# Designing a minibinder against a YbaB/EbfC family protein

The target is a YbaB/EbfC family DNA-binding protein from Actinomycetaceae.

Target sequence: MSLPSVTLDRIESLLRPNDGAVRREGDVLRRSYSDVIVEVRCREKVLSVSAVSPTVLTDRQDLGAALELAAGPDAGRMLAATSVERTETGGRMRAVFDTVITAGATDTQLLRLLRRSLDICASTVTEQDQRIAELAKERQEAAPEGRTAGGEQA

Starting binder: MVRLRRVIVELVELDDDDYVFYVRLPNGRSFYILPDPDIEAAVDAFDEEDKEVVRRYFYRLYRRFFRR

This is the structural model for those sequences.
């Protein structure tokens, strides 16, 4: 027996009665978690839940920390896949939870999946941003020095 | 593309008693699959080069945990 197809219209109908913050913009559903926006896209074969940090990382050391977090040993412990999304001036932490939908899903399966994956993506981005900020503080504390005031460089 | 590992297929608990399959391909892409008796429909989502491997491991895990 085939299960009902997964479509963005169907997902919107399931989420809207339980979450008035869900907004539809074309082929994307968006939901805010504090200052993190999580997006839901329904492609032909894959339901993609993703979040991108509101923080644009422009400092080279912060970008390096973000890349190491996304590639490091702790990345394999997280349910969402993390990466650094390039921007014109730097990058942002990104989290993705992709689910195969070619077999369809029941309403119960979809609602459970959506609730959990939305939360996972939002919390992952938030936690990674916090970790980057902590690492930045540690770098500043580890290298306090009496730099030359007035911009002299040598 | 660098191949880091073979195909990985695992059972993952999303919430109390709410399980999904996790698939990681040699190219590093990963996907979740809902438990579903129509395994061929789920396998259809993958590129031809990966279908046979995903099918084989998914059948083995599905039988072990959801069928006798």
């Amino acid at each position: 027996m085939s299960l009902p197809s997964v479509t963005l219209d169907r997902i919107e109908s399931l989420l809207r009665p339980n979450d008035g913050a869900v907004r539809r913009e074309g082929d994307v559903l968006r939901r805010s978690y504090s200052d993190v926006i999580v997006e839901v896209r329904c492609r032909e074969k894959v339901l993609s839940v993703s979040a991108v940090s509101p923080t644009v990382l422009t400092d080279r050391q912060d970008l390096g920390a973000a890349l190491e977090l996304a590639a490091g040993p702790d990345a394999g412990r997280m349910l969402a896949a993390t990466s650094v999304e390039r921007t014109e001036t730097g990058g942002r932490m990104r989290a993705v939870f992709d689910t195969v939908i070619t077999a369809g899903a029941t309403d119960t399966q979809l609602l459970r999946l959506l609730r959990r994956s939305l939360d996972i993506c939002a919390s992952t981005v938030t936690e990674q941003d916090q970790r980057i900020a902590e690492l930045a503080k540690e770098r500043q504390e580890a290298a306090p020095e009496g730099r030359t005031a007035g911009g002299e460089q040598a | 593309m660098v191949r880091l590992r073979r195909v990985i297929v695992e059972l993952v608990e999303l919430d109390d008693d709410d399980y999904v399959f996790y698939v990681r391909l040699p190219n590093g892409r990963s996907f979740y699959i809902l438990p579903d008796p129509d395994i061929e429909a789920a396998v259809d989502a993958f590129d031809e080069e990966d279908k046979e491997v995903v099918r084989r491991y998914f059948y083995r895990l599905y039988r072990r945990f959801f069928r006798r």

All structures and outcomes here come from computation, and none reflects a measured affinity.

## 1. V12P and L34F

Given V12P and L34F, the variant is expected to fall far short of the parent sequence (the best design so far) in binding the target. Strand residue V12 only grazes target L79, while loop residue L34 rests on target L113. The variant has no reliable pose. Proline may disrupt the strand, or phenylalanine may fit poorly.

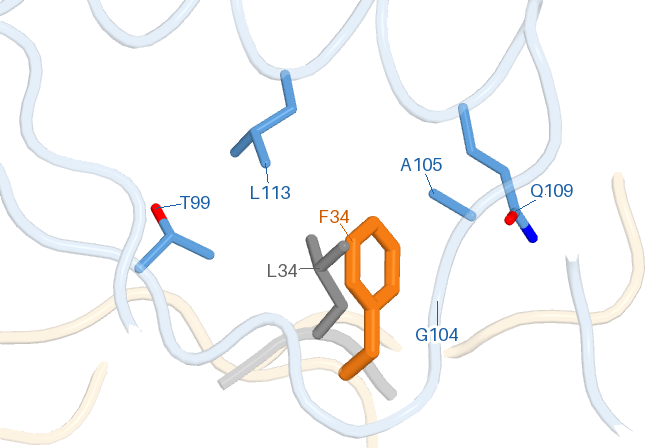
L34F near target Q109 and L113, with the old side chain gray, the new one orange and target residues blue. Only one of the repeated predictions is pictured each time, with dashes for its possible hydrogen bonds; only those that persist from model to model count as bonds in the text.

## 2. F31L, I33E and A41L

With F31L, I33E and A41L, predicted recognition of the target is much poorer than in the parent sequence. On the binder's third strand, F31 covers target V46 and V100, and I33 also meets V100. Helix residue A41 lies against target A103. No convincing complex forms, plausibly because a smaller side chain and a charge spoil the cover over the valines.

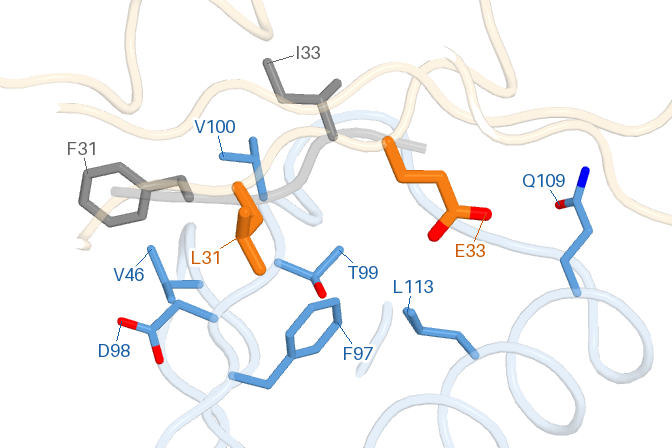
F31L and I33E near target V46 and V100.

## 3. F31Y, P37V and D44E

Modelled binding by the F31Y/P37V/D44E variant surpasses that of the parent sequence, so it becomes the new parent. Y31 keeps a ring on target V46 and meets D98 in place of V100. Loop residue V37 reaches target L3 and A103, where proline had no steady contact. E44 loses a backbone hydrogen bond to target K45, but binder A42 gains one to target T102. The added nonpolar contact may help, though no mutation is tested alone.

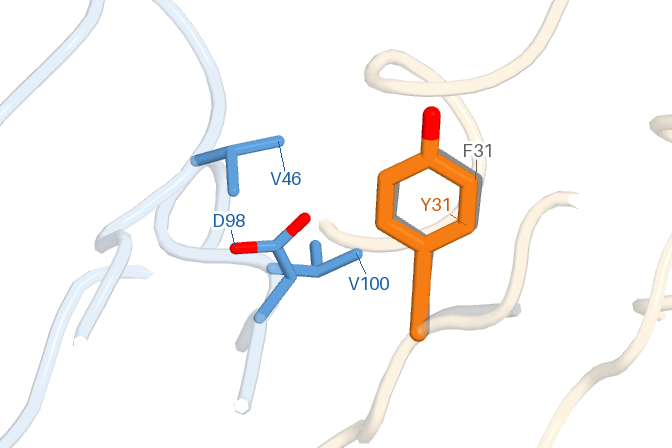
F31Y beside target V46, D98 and V100.

## 4. V37N and A45F

The V37N/A45F variant is expected to bind on par with the parent sequence, which is retained. N37 keeps target A103 but gives up L3. In the first helix, F45 extends alanine's contact with target V100 to K45 and V46, while binder F46 loses V100. Gains and losses may simply cancel.

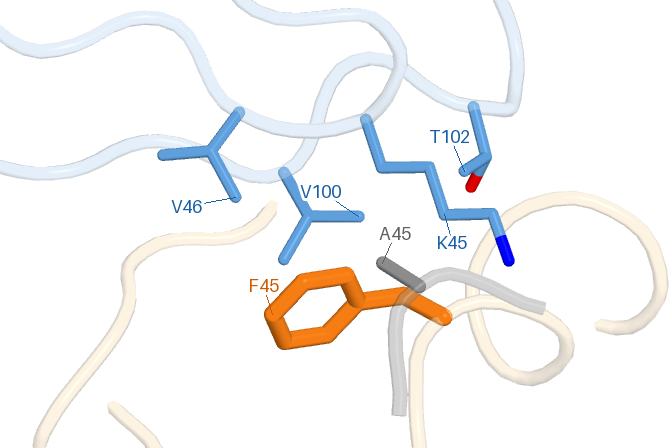
A45F among target K45, V46, V100 and T102.

## 5. Y31E, P35F and D38E

Of the parent sequence and the Y31E/P35F/D38E variant, the better predicted binder is the parent, by a wide margin. The variant cannot be placed with confidence. Glutamate at 31 would put a charge beside nonpolar target V46 and acidic D98, a likely mismatch. P35F also alters a loop whose backbone bonds to target Q109, whereas D38 hardly contacts the target.

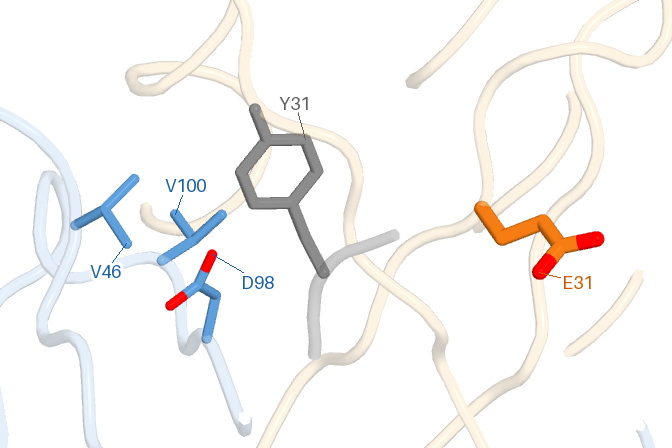
Y31E near target V46, D98 and V100, with the variant laid onto the earlier design's pose.

## 6. L14Q and L34W

Given L14Q and L34W, the variant is expected to bind far less well than the parent sequence. In the first strand, L14 sits on target F97 and makes a backbone hydrogen bond to R116, but Q14 only brushes them. W34 still meets target L113. Losing leucine's hydrophobic contact seems the likelier cause, though tryptophan may contribute.

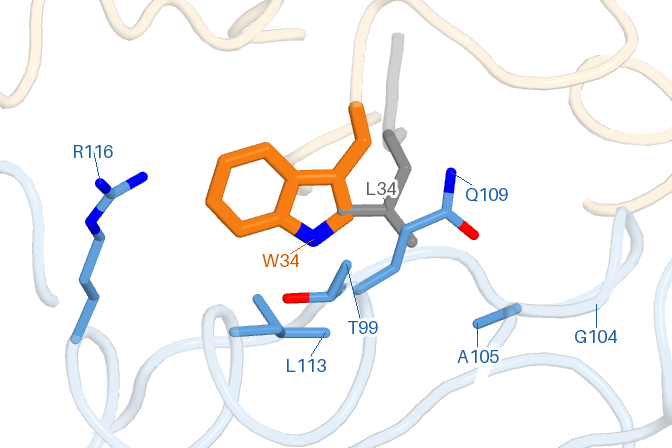
L34W near target Q109, L113 and R116.

## 7. L14F, D15Q and A42P

In the L14F/D15Q/A42P variant, computed recognition is far poorer than in the parent sequence, with no dependable pose. The mutations enlarge the side chain against target F97, remove D15's salt bridge to target R115, and put proline in the first helix. Proline lacks an amide hydrogen and could disturb both the helix and A42's backbone bond to target T102.

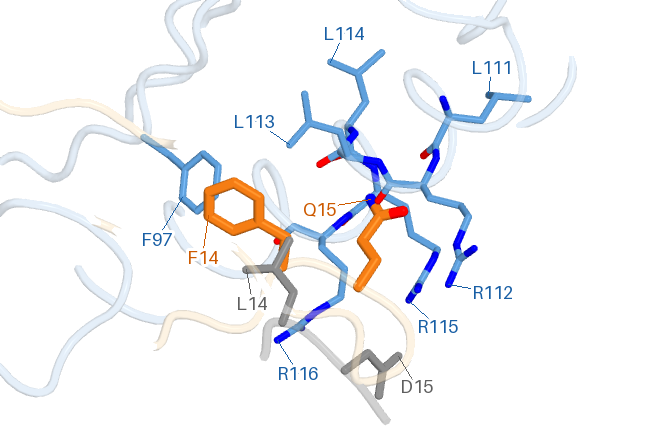
L14F and D15Q near target F97, R115 and R116, with the variant laid onto the earlier design's pose.

## 8. Y31L, E44M and F46L

Predicted binding by the Y31L/E44M/F46L variant trails far behind the parent sequence. Two rings disappear, Y31 from target V46 and D98, and F46 from target V100, while E44 has little contact to lose. As in design 2, leucine at 31 accompanies an unresolved pose, suggesting that this surface prefers a broad aromatic face.

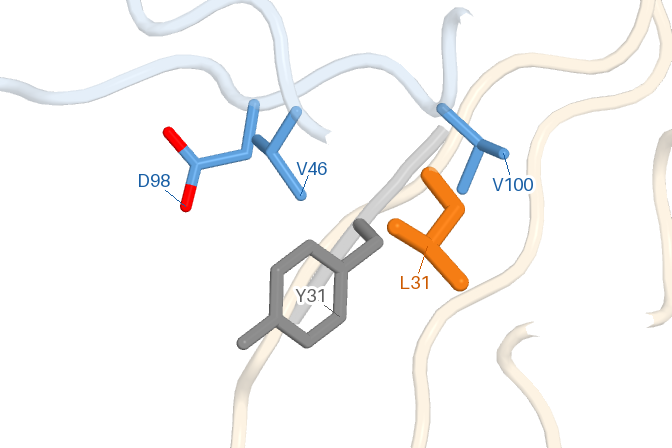
Y31L beside target V46, D98 and V100.

## 9. D15G and S30V

The D15G/S30V variant is predicted to bind more strongly than the parent sequence, and replaces it. G15 gives up the salt bridge to target R115 and just skims R116. V30, like serine, scarcely reaches target D98. The contacts do not explain the gain, although valine generally suits a strand. The salt bridge appears dispensable.

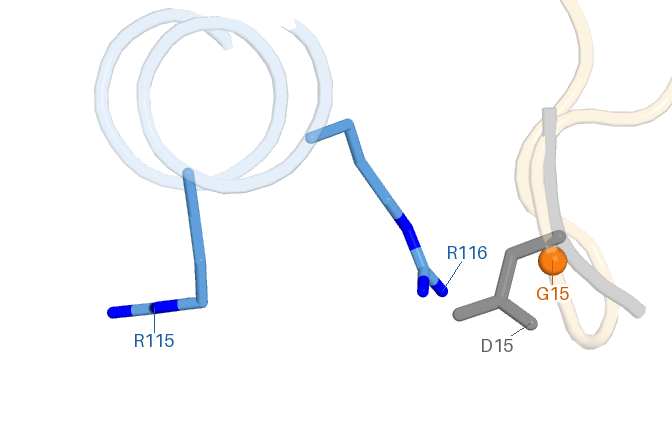
D15G near target R115 and R116.

## 10. D18K, A42D and A45E

Between the parent sequence and the D18K/A42D/A45E variant, the predictions strongly favor the parent. In the second strand, D18 lies against target R112 and R116 and forms a salt bridge with R116, so lysine would probably be repelled. The helix also acquires two acids where alanines meet target T102 and V100. No trustworthy pose emerges.

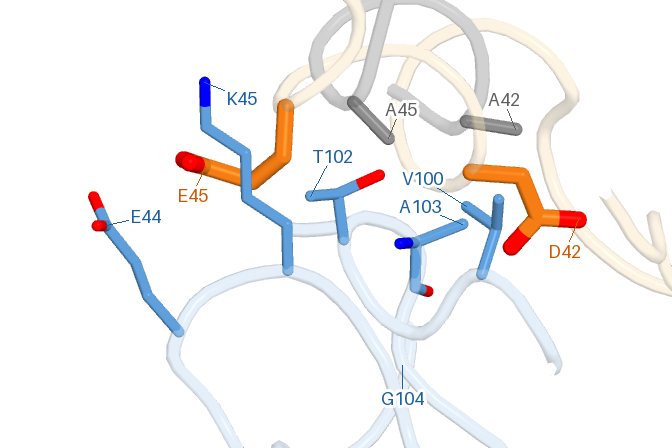
A42D and A45E near target K45, V100 and T102, with the variant laid onto the earlier design's pose.

## 11. V37G and A41E

Given V37G and A41E, the variant is expected to fall well below the parent sequence in binding. G37 nearly lets go of target A103, and E41 rests on target T102 without alanine's backbone bond or A103 contact. The binder shifts: L14 leaves target F97, Y31 leaves target V46, and D18 loses its salt bridge. The region around target A103 may help hold the whole binder in register.

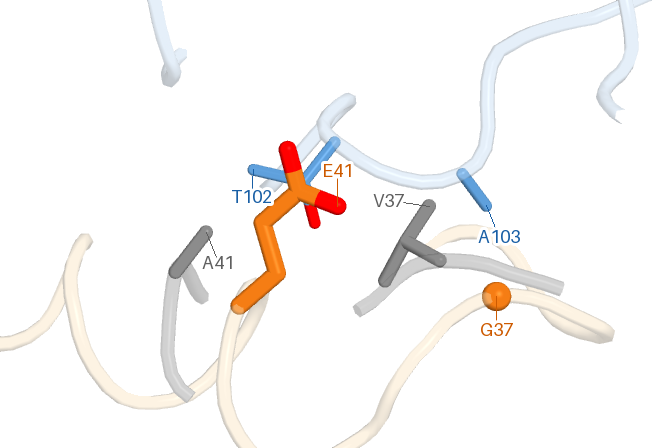
V37G and A41E near target T102 and A103, with the old binder laid onto the new pose.

## 12. L14N and G15R

With L14N and G15R, modelled recognition is much poorer than in the parent sequence. N14 keeps target R116 but loses F97, R15 finds no steady partner, and binder D18 slips off target R112. A polar residue at 14 again seems a poor match for the target's ring, and arginine may be unwelcome near the target's own arginines.

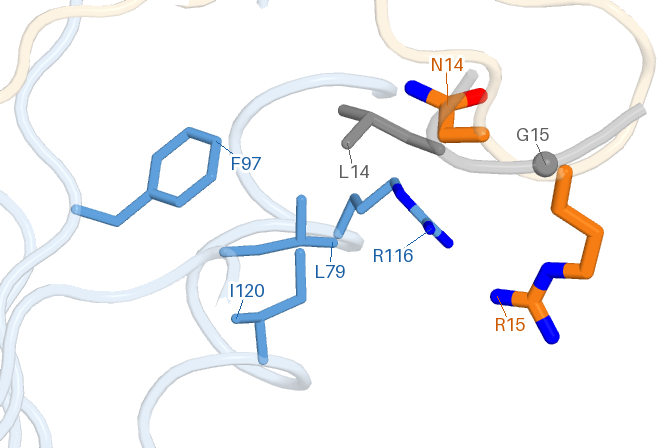
L14N and G15R near target L79, F97, R116 and I120.

## 13. Y32W and A45T

Computed binding by the Y32W/A45T variant lags far behind the parent sequence, and its placement is uncertain. Y32 pairs its backbone with target D98 and V100, lies on F97 and T99, and hydrogen bonds to the backbone of L79. Tryptophan is bulkier and lacks the hydroxyl, so it probably disrupts this arrangement. Threonine, a weak helix former, may add to the cost at 45, against target V100.

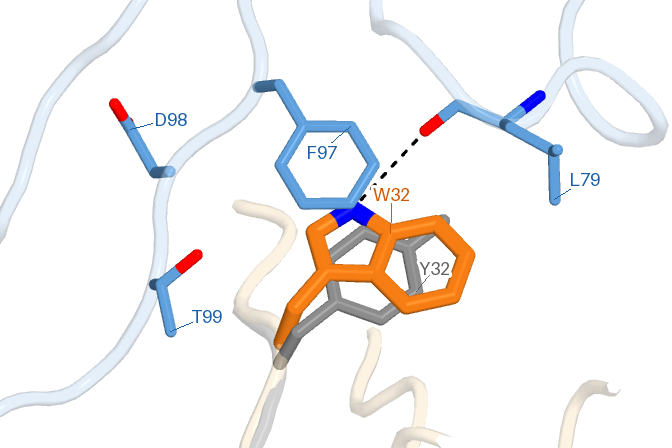
Y32W among target L79, F97, D98 and T99.

## 14. Y22R and I33V

The Y22R/I33V variant is predicted to bind more tightly than the parent sequence, and is carried forward. In the second strand, Y22 has no steady contact, whereas R22 lightly touches target G76, M78 and L79. V33 stays on target V100. Binder R24 gains a hydrogen bond to the target G76 backbone, and binder D36 gains bonds to target Q109. These may outweigh the lost contacts of L34 with target L113 and A42 with target T102.

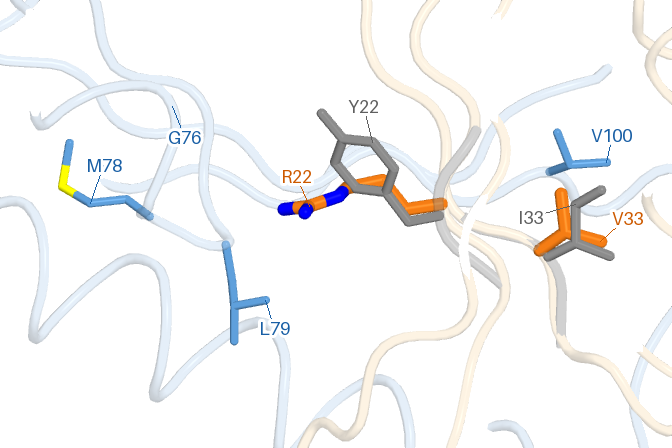
Y22R and I33V near target G76, M78, L79 and V100.

## 15. A41K, A42S and F66L

Of the parent sequence and the A41K/A42S/F66L variant, the better predicted binder is the variant, which takes over as parent. K41 preserves alanine's contacts with target T102 and A103 and adds a hydrogen bond to target S2. S42 remains peripheral, and position 66 stays clear of the target. Lysine's reach is a plausible explanation, but it is not isolated.

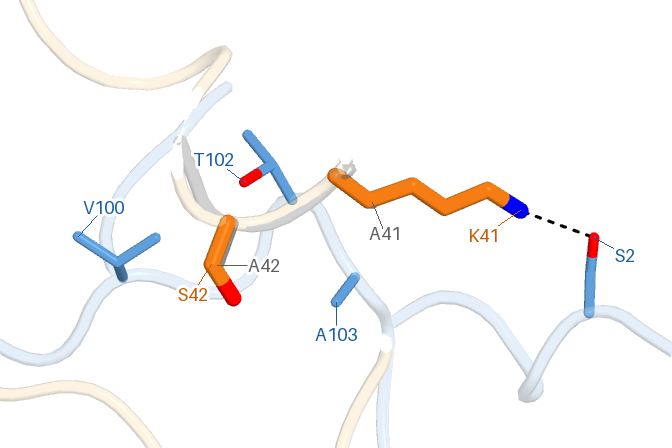
A41K and A42S near target S2, V100, T102 and A103.

## 16. D18S, R22H and K41Y

Given D18S, R22H and K41Y, the variant is expected to fall short of the parent sequence. In this parent, D18 forms salt bridges with target R112 and R116, R22 bonds to the backbone of target G76 and M78, and K41 bonds to target S2. All these links vanish, likely explaining the drop, though Y41 keeps target T102 and A103.

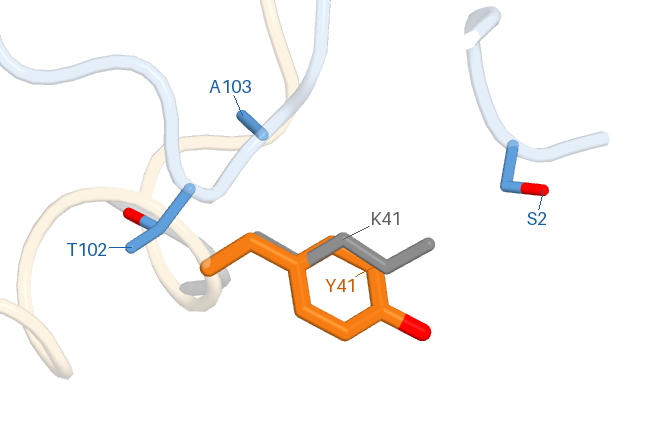
K41Y near target S2, T102 and A103.

## 17. L14D and K41E

In the L14D/K41E variant, predicted recognition is far poorer than in the parent sequence. D14 gains a salt bridge to target R116 but abandons L79 and F97, and binder G15 loses its backbone bond to R116. E41 loses target S2. The new charge pair apparently cannot make up for these losses.

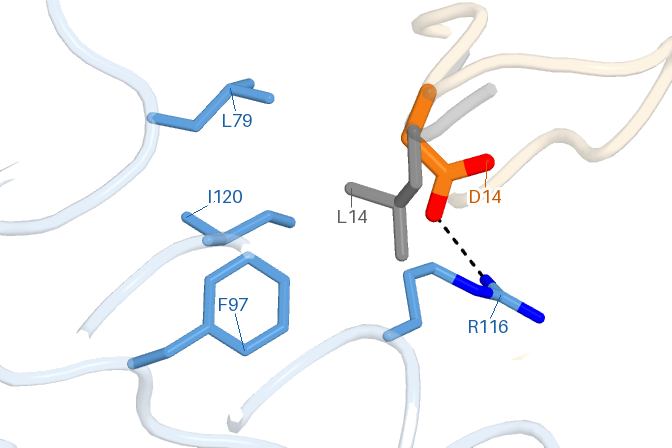
L14D among target L79, F97, R116 and I120.

## 18. D16P and D47I

Modelled binding by the D16P/D47I variant resembles that of the parent sequence, which stays. Both positions lie in loops: 16 only grazes target R116 before and after, and 47 makes no steady contact. G15's backbone bond to target R116 disappears at little apparent cost.

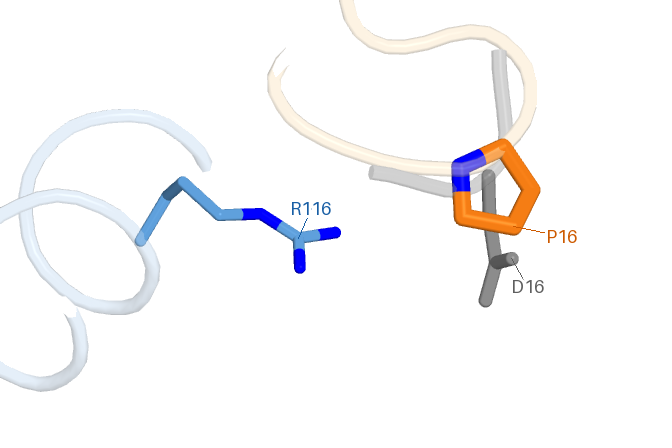
D16P near target R116.

## What this target wants from a binder

The best design overall is design 15, predicted to bind far better than the start. It carries D15G, Y22R, S30V, F31Y, I33V, P37V, A41K, A42S, D44E and F66L.

Final sequence: MVRLRRVIVELVELGDDDYVFRVRLPNGRVYYVLPDVDIEKSVEAFDEEDKEVVRRYFYRLYRRFLRR

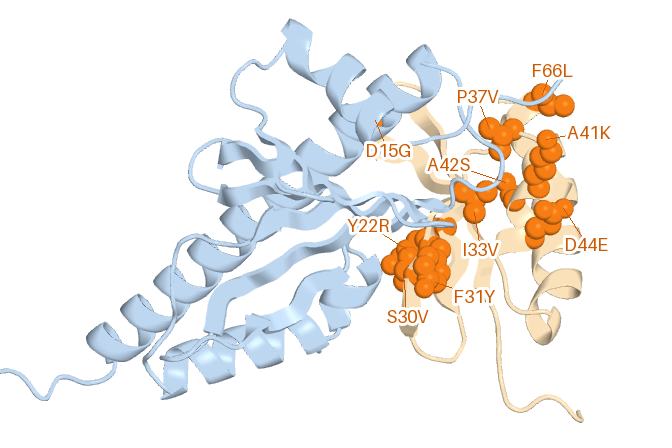
The final complex, with the target pale blue, the binder pale orange and side chains that differ from the start as orange spheres.

The predictions favor a binder strand paired with target D98 and V100, carrying an aromatic at 31, tyrosine at 32 and a branched hydrophobe at 33. Binder L14 covers target L79 and F97, while A45 and F46 close around target V100.

Around that core, they favor an acid at 18 facing target R112 and R116, arginine at 22 reaching the backbone of target G76 and M78, valine at 37 against target L3 and A103, and lysine at 41 reaching target S2.

Mutations were always combined, so individual blame is tentative. Still, the models argue against polar residues at 14, losing the ring at 31, tryptophan at 32, losing the acid at 18, and acids at 33, 41 or 45.